# Edits to a minibinder against lysozyme

Target, lysozyme: MANFDKSFERMFTNEGGFQNDPNDRGNWTSGVVGEGELKGTKMGISAMSYPNLDIANLTKGQVKTIYRTDWWDKHDIGSFPDVITYQLFDAAINHGFRRSVKMLQNAAGCKADGYVGPLTRIAVNDMDENDLLLNFLAERLVFMTHVPTWNLYGKGWAMRIAHNLKYGALDNDS

Starting binder: DEDEELFEEMLEVLDEDEREAAEAAYREAQAQGRSFADLIFSLDSDDDELADLKILYEMFAPFR

Here is the predicted structure of the unmutated complex.
């Protein structure tokens, strides 16, 4: 509960307000520019992902409930070490949970199969907190540089990693 | 076409298991006359091999 609130506020600070750029496929309920309804994205909640929501009128409380239910609780993110819970949460929202688990497994030095099993939890819990944090954010950044739209959005993605490094510096203080 | 180009770009960042599943799904969608976007929209977010594909599709903003 306390960890989710902190993680949500950090993630919320990184998300913009309402935008409905018609050239952004995520803003369309169909995921295809020009098809379906242009409902936009608000606070990180996109029309493509939630085509039946009234995106423009979402409140912060409604958004918080969505992130708690569909991401934090669904994937049991609060069960991971405190040093990495925010980072895993942010990565899951931006890259998908399975891909984020593969990044975490690579960072912890175990088999990167995308499934959270006992060996993954042992590796994550046994690794030095600073090494885990730095390796995980490096995995995210390397992946982002390979996405073809890096030339369009890479500055923003890099800034998100920079903010997350500062949050990691706060979280690694045990 | 645009669907094929987008699909090929996404394949470049997918892991082998994701790539195999995505190729099979795309091939089936083509056989049914469905677009790649229709395939992506119909995916269940809990499908293990394809669970992240919808989110990755959002990262590949439309090209002009």
């Amino acid at each position: 509960m306390a960890n989710f609130d902190k993680s949500f506020e950090r993630m919320f600070t990184n998300e913009g307000g309402f935008q409905n750029d018609p050239n952004d496929r995520g803003n369309w309920t169909s995921g295809v520019v020009g098809e379906g309804e242009l409902k936009g994205t608000k606070m990180g909640i996109s029309a493509m992902s939630y085509p039946n929501l009234d995106i423009a009128n979402l409140t912060k409380g409604q958004v918080k409930t969505i992130y708690r239910t569909d991401w934090w609780d669904k994937h049991d993110i609060g069960s991971f070490p405190d040093v990495i819970t925010y980072q895993l949460f942010d990565a899951a929202i931006n890259h998908g949970f399975r891909r984020s688990v593969k990044m975490l497994q690579n960072a912890a030095g175990c088999k990167a199969d995308g499934y959270v099993g006992p060996l993954t939890r042992i590796a994550v819990n046994d690794m030095d907190e600073n090494d885990l944090l730095l390796n995980f954010l490096a995995e995210r950044l390397v992946f982002m540089t390979h996405v073809p739209t890096w030339n369009l959005y890479g500055k923003g993605w890099a800034m998100r990693i920079a903010h997350n490094l500062k949050y990691g510096a706060l979280d690694n203080d045990s | 076409d645009e669907d094929e180009e987008l699909f090929e770009e996404m394949l470049e960042v997918l892991d082998e298991d994701e790539r195999e599943a995505a190729e099979a799904a795309y091939r089936e969608a083509q056989a049914q006359g469905r677009s790649f976007a229709d395939l992506i929209f119909s995916l269940d977010s809990d499908d293990d091999e394809l669970a992240d594909l919808k989110i990755l599709y959002e990262m590949f903003a439309p090209f002009r």

All structures and binding effects described here are computed predictions, not measurements.

## 1. Glu18Asp, Lys54Glu, Phe63Tyr

In the starting binder, the first reference, Glu18 forms salt bridges with target Arg99 and Lys102, Lys54 rests against target Met48, and Phe63 has no steady partner. The predicted result of these edits is a setback. The variant has no reliable pose. Shortening the acid or reversing the lysine's charge could be responsible, but the effects cannot be separated.

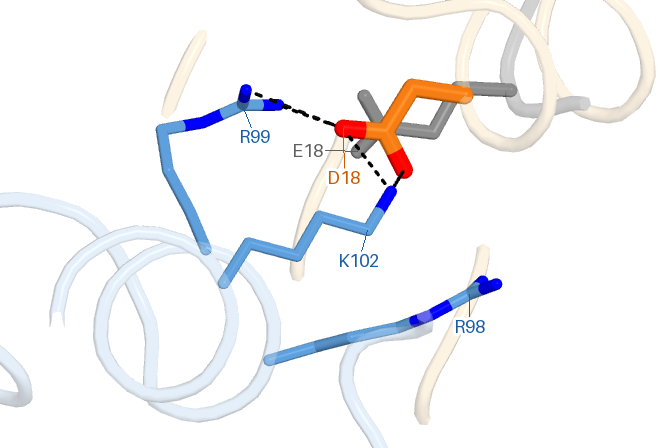
Glu18Asp near target Arg98, Arg99 and Lys102, with the old side chain gray, the new one orange and target residues blue. The close-ups each come from a single predicted structure, whose polar contacts are dashed; the description keeps to bonds found in a majority of the models.

## 2. Glu49Asp

Binder Glu49, in helix 4, only grazes target Arg98. One would expect this variant to bind about as tightly as the reference. Asp49 forms a salt bridge with Arg98, but binder Glu58 loses its hydrogen bond to target Ser46, and the changes may cancel. The edit is not kept.

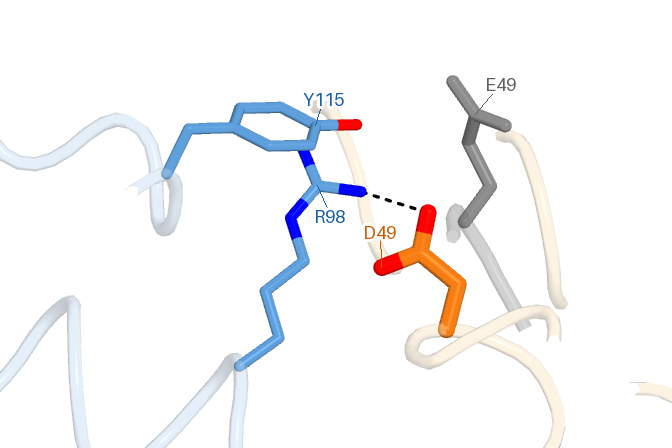
Glu49Asp with target Arg98 and Tyr115.

## 3. Glu2Arg, Phe60Tyr, Ala61Arg

Binder Glu2 has no steady contact. Phe60 packs against target Val147 and Pro148 and makes a backbone hydrogen bond to target Arg25, while Ala61 brushes target Arg25 and Tyr153. This variant is predicted to be a weaker binder than the reference. Its placement is uncertain, though an arginine beside target Arg25 could plausibly be repelled.

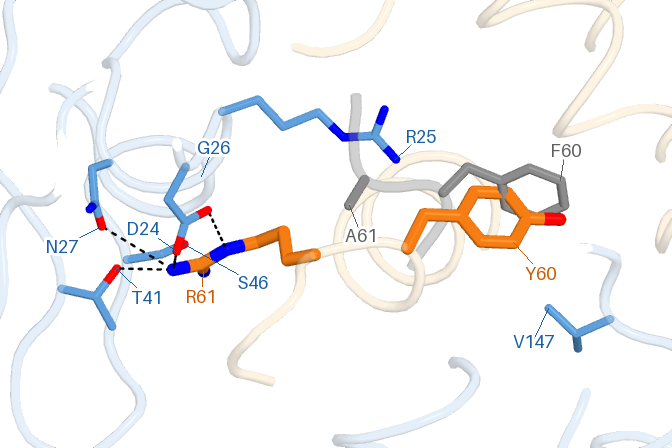
Ala61Arg and Phe60Tyr near target Asp24, Arg25, Gly26 and Val147.

## 4. Glu9Asp, Asp15Ala, Phe41Met

Binder Glu9 lies against target Pro148, Asp15 pairs with target Lys102, and Phe41 covers target Thr29, Ser30 and Pro51. In predicted binding, the advantage goes to the reference. No dependable pose emerges. Alanine cannot keep the salt bridge to Lys102, which is one possible cause.

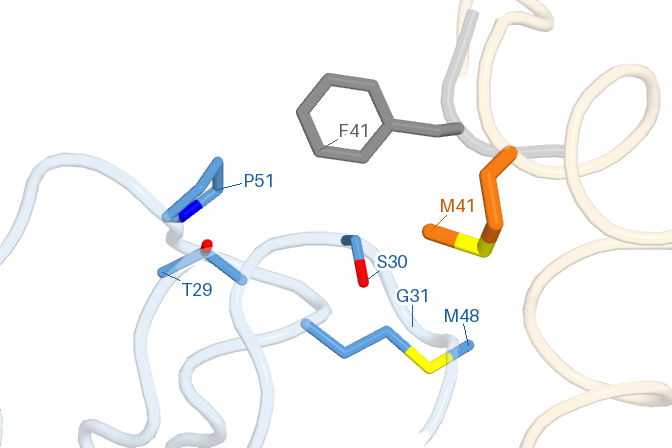
Phe41Met with target Thr29, Ser30, Gly31, Met48 and Pro51.

## 5. Glu49Asp, Phe60Met, Ala61Asp

Binder Glu49 grazes target Arg98, Phe60 contacts target Arg25, Val147 and Pro148, and Ala61 sits lightly by target Arg25 and Tyr153. Together the edits greatly improve predicted affinity, and this variant becomes the reference.

Asp49 pairs with Arg98, and Met60 keeps the Pro148 contact. Asp61 packs against Arg25 and hydrogen-bonds to its backbone, while its own backbone bonds to Tyr153, all despite the like charge of target Asp24 nearby. Binder Leu56 also gains contact with Val147, and binder Arg64 a backbone bond to Tyr153. Since Glu49Asp alone is neutral, the gain probably involves position 60, 61 or both, perhaps by anchoring the binder's tail.

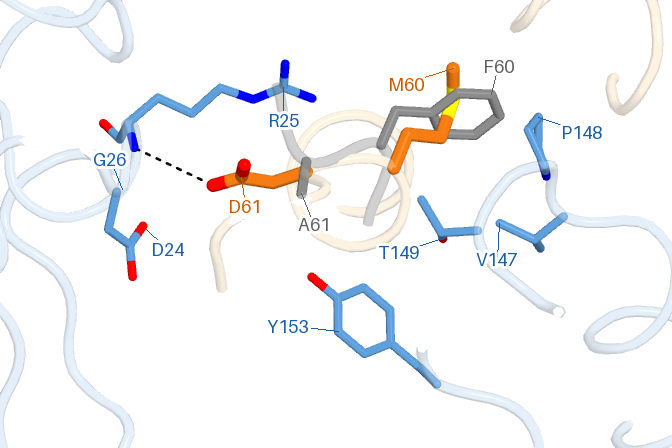
Ala61Asp and Phe60Met among target Asp24, Arg25, Val147, Pro148 and Tyr153.

## 6. Phe41Met, Asp48Glu, Tyr57Phe

In the new reference, binder Phe41 touches target Met48 and binder Asp48 touches target Arg98. Tyr57 packs against target Arg25 and Met48 and hydrogen-bonds to Arg25 and the target's Gly31 backbone. The predicted change is neutral, so the reference stays.

Phe57 keeps only the Arg25 packing, and Glu48 makes just glancing contacts. Met41 adds Gly31, and binder Asp38 gains a salt bridge with Arg25, which may offset the losses.

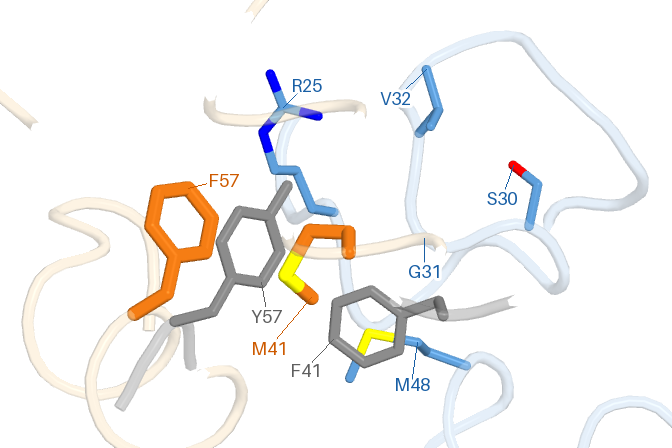
Tyr57Phe and Phe41Met with target Arg25, Gly31 and Met48.

## 7. Asp61Tyr

Binder Asp61, just past helix 4, links target Arg25 and Tyr153 through hydrogen bonds. One would expect this variant to bind more weakly than the reference. Tyr61 loses both links and rests on target Thr149 instead, while binder Tyr57 lets go of target Gly31 and Met48. A small, acidic hydrogen-bond acceptor seems to suit this spot better than a bulky ring.

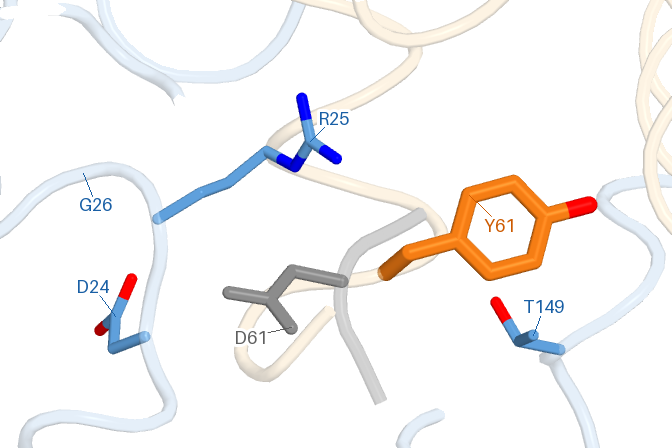
Asp61Tyr with target Asp24, Arg25, Gly26 and Thr149.

## 8. Met59Val

Binder Met59 reaches from helix 4 into a hydrophobic patch of target Phe143, Val147 and Trp157. The variant is a weaker predicted binder than the reference. Val59 retains the backbone hydrogen bond to target Thr149 but none of the packing. Valine is also hydrophobic, so the likely problem is its short, branched shape.

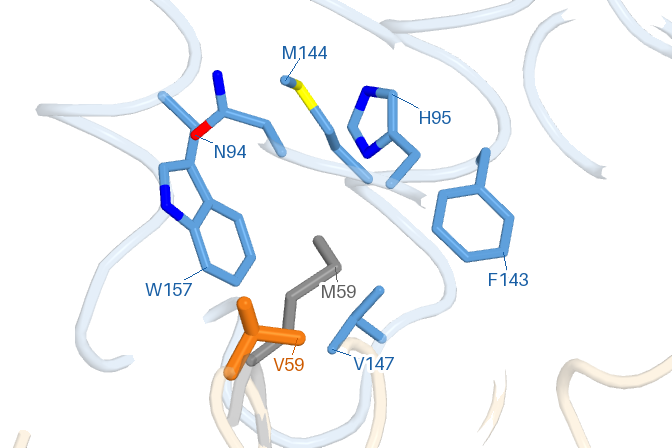
Met59Val facing target Phe143, Met144, Val147 and Trp157.

## 9. Glu9Leu, Asp52Phe, Leu56Ala

Binder Glu9 skims target Pro148, and Leu56 packs against target Val147. Asp52 sits against target Gly96 and Arg99 and hydrogen-bonds to the target backbone at Phe97 and Arg99. Predicted binding favors the reference by a wide margin, and the variant cannot be placed with confidence. Phenylalanine cannot accept those bonds and alanine offers less packing, so either may contribute.

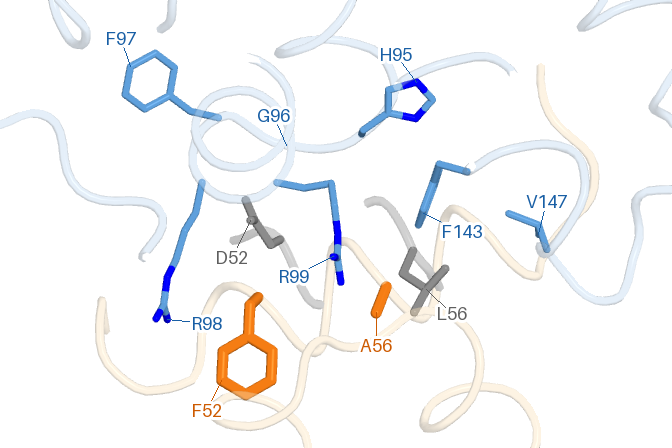
Asp52Phe and Leu56Ala near target Gly96, Phe97, Arg99 and Val147.

## 10. Glu9Gln, Pro62Leu, Phe63Trp

Binder Glu9 is at the edge of target Pro148, Pro62 makes a backbone hydrogen bond to target Tyr153, and Phe63 lies on target Asn23. These edits sharply weaken predicted affinity.

Gln9 packs against Pro148 and Trp63 moves to Tyr153, but Leu62 loses the backbone bond. Binder Leu56 and Met59 both leave target Val147. Replacing the rigid proline and enlarging its neighbor may shift the tail and helix 4 together.

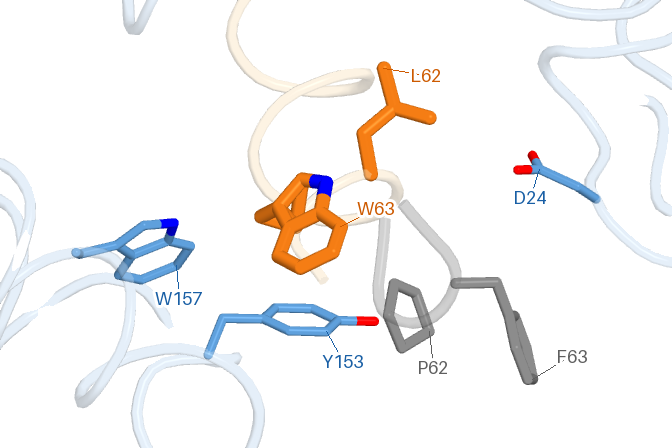
Phe63Trp and Pro62Leu near target Asp24, Tyr153 and Trp157, with the old binder laid onto the new pose.

## 11. Asp52Ala

Binder Asp52 accepts hydrogen bonds from the backbone of target Phe97 and Arg99. The prediction for this edit is a setback. Ala52 hardly reaches Arg99, and binder Tyr57 loses its contacts with target Gly31 and Met48. A carboxylate is well suited to exposed backbone NH groups, and this one probably helps hold helix 4 in position.

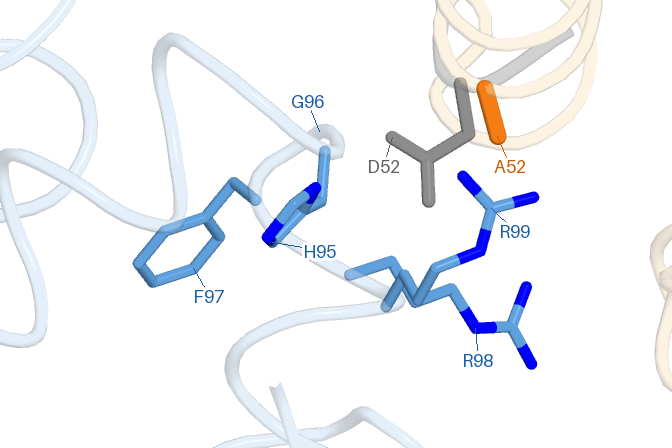
Asp52Ala beside target His95, Gly96, Phe97, Arg98 and Arg99.

## 12. Asp17Lys, Phe41Met, Arg64His

Binder Asp17 forms a salt bridge with target Arg98, Phe41 touches target Met48, and Arg64 packs against target Tyr153 and bonds to it through the backbone. One would expect binding about as tight as that of the reference, which stays.

Lys17 has no steady partner. Met41 adds target Ser30 and Gly31, while His64 keeps the backbone bond and adds a hydrogen bond to target Asp24. Either the lost salt bridge matters little or these gains compensate.

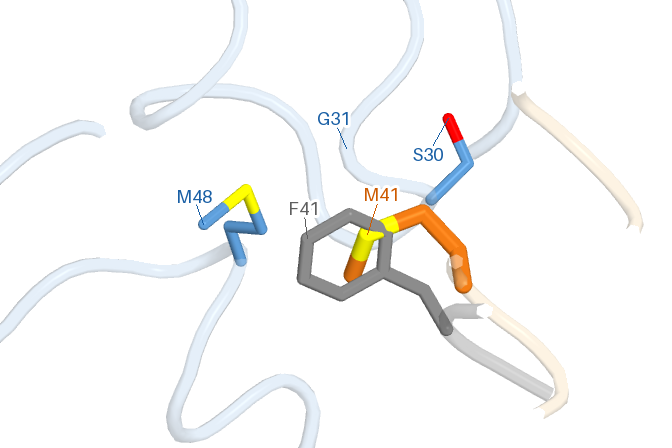
Phe41Met with target Ser30, Gly31 and Met48.

## 13. Glu9Gln, Leu56Trp, Tyr57Trp

Binder Glu9 brushes target Pro148, Leu56 meets target Val147, and Tyr57 contacts target Arg25, Gly31 and Met48. This variant is predicted to be a much weaker binder than the reference. It settles into no trustworthy pose. Adjacent tryptophans may be too bulky for the contact face of helix 4.

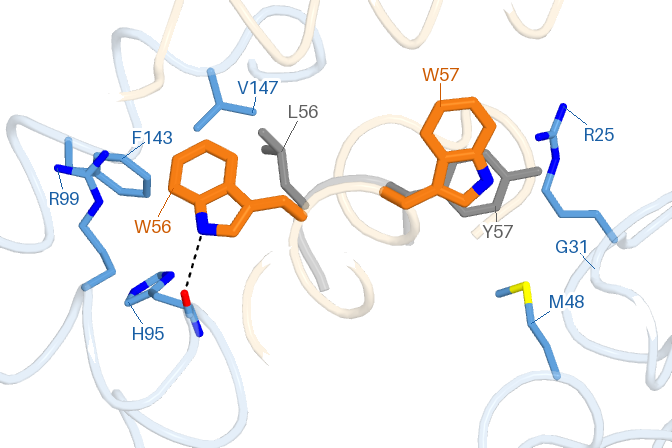
Tyr57Trp and Leu56Trp near target Arg25, Gly31, Met48, Phe143 and Val147.

## 14. Ser35Thr

Binder Ser35, in the loop before helix 3, makes only slight contact with target Val32. Predicted binding is roughly a tie, and the edit is not kept. Thr35 has no steady contact, consistent with a peripheral position where an extra methyl group matters little.

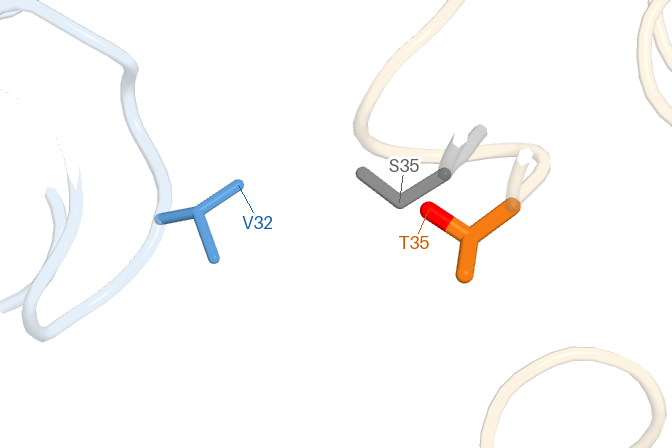
Ser35Thr beside target Val32.

## 15. Val13Leu, Met59Val, Asp61His

Binder Val13 packs against target Phe143, Val147 and Pro148. Met59 shares that patch and also reaches target Trp157, while Asp61 holds target Arg25 and Tyr153. The edits greatly reduce predicted affinity and leave no credible pose. Met59Val is unfavorable even alone, and losing the acid at 61 or crowding position 13 may add to the cost.

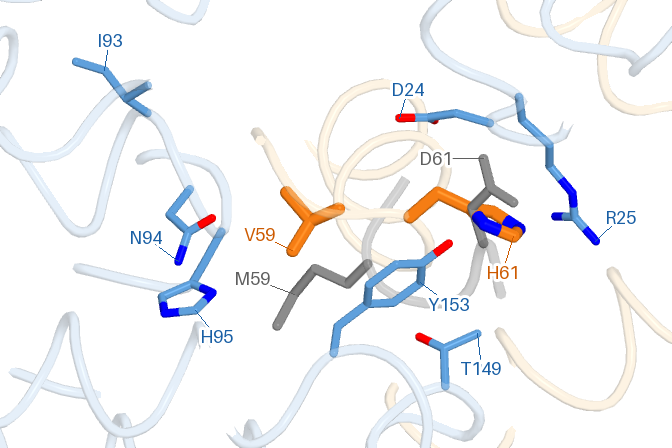
Met59Val and Asp61His near target Asp24, Arg25, His95, Thr149 and Tyr153.

## 16. Glu9Arg, Asp17Met, Glu18Arg

Binder Glu9 grazes target Pro148, while Asp17 and Glu18, in helix 2, pair with target Arg98 and Arg99 respectively. The predicted outcome is a major setback, with no well-defined pose. The edits remove acids and add arginines opposite a positively charged target helix, so repulsion is a likely cause.

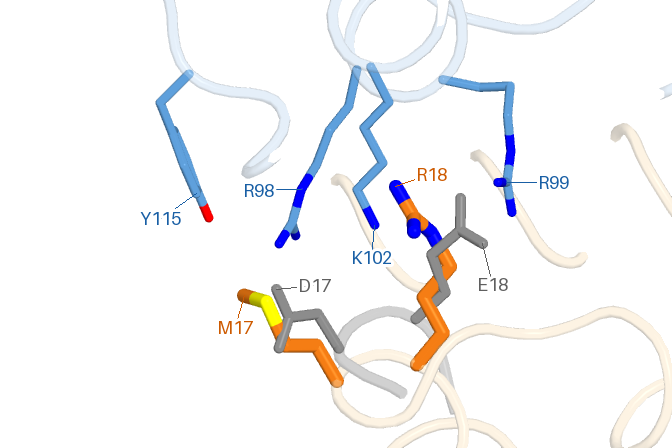
Glu18Arg and Asp17Met facing target Arg98, Arg99 and Lys102.

## 17. Phe63Asn

Binder Phe63, in the tail, rests on target Asn23. One would expect this variant to bind more tightly, and it becomes the reference. Asn63 touches the same residue and no new interaction appears, so the contacts do not explain the gain. A small polar side chain may simply suit this polar target loop.

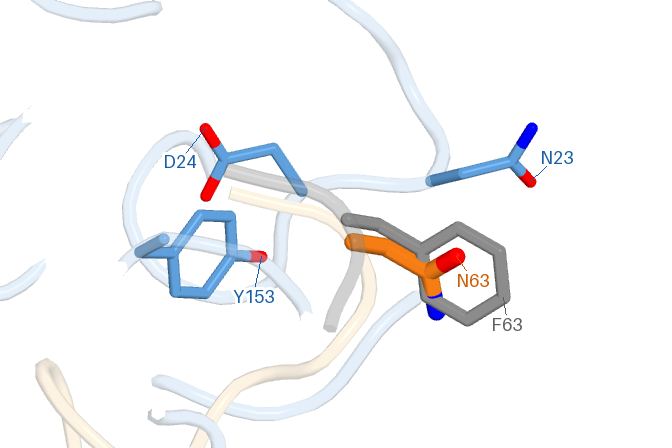
Phe63Asn with target Asn23, Asp24 and Tyr153.

## 18. Ala25Val, Ile40Leu, Ser45Pro

Binder Ala25 and Ile40, in helices 2 and 3, have no steady target contact, and Ser45, in the loop before helix 4, skims target Lys74. This variant is a stronger predicted binder than the reference and replaces it.

The new side chains add no contacts. Elsewhere, target Arg98 trades its salt bridge with binder Asp17 for one with binder Asp48 and packs against binder Asp52. The effect may be indirect, through core packing or a stiffer loop, and no single edit can be credited.

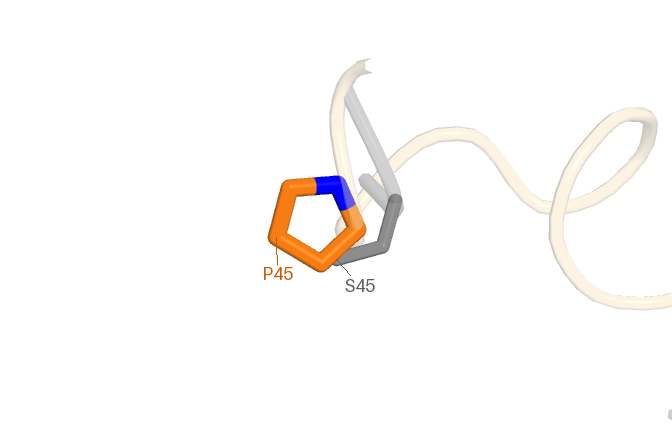
Ser45Pro, with no target residue close enough to be drawn.

## What this target wants from a binder

The best design is variant 18, which carries Ala25Val, Ile40Leu, Ser45Pro, Glu49Asp, Phe60Met, Ala61Asp and Phe63Asn. It has a confidently modelled interface and is predicted to bind far better than the starting binder.

Final binder: DEDEELFEEMLEVLDEDEREAAEAVYREAQAQGRSFADLLFSLDPDDDDLADLKILYEMMDPNR

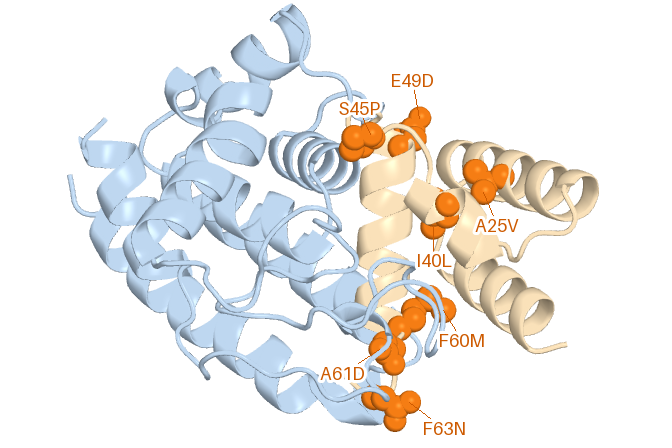
The final complex, with the target pale blue, the binder pale orange and side chains that differ from the start as orange spheres.

The predictions favor an interface carried by helix 4 and the tail, and single edits support three binder positions most clearly. Position 52 calls for aspartate to bond with the target backbone at Phe97 and Arg99. Position 59 calls for a long hydrophobic side chain, such as methionine, to reach target Phe143, Val147 and Trp157. Position 61 favors aspartate, which in the final model also forms a salt bridge with target Arg25.

Around these, the favored design has binder Val13, Leu56 and Met60 on the target's hydrophobic patch, Tyr57 against target Arg25 and Met48, Pro62 by target Tyr153, and a small polar residue at 63. Binder acids at 15, 17, 18, 48 and 49 face target Arg98, Arg99 and Lys102. Binder positions 35 and 41 appear more tolerant.

The predictions argue against removing the acid at 52, shortening 59 or putting a large ring at 61. Less certainly, since those edits come in groups, they disfavor tryptophans at 56 and 57, replacing Pro62, and stripping several acids opposite the target's basic helix. Every variant that edits binder Glu9 also fares worse, although that position never changes alone.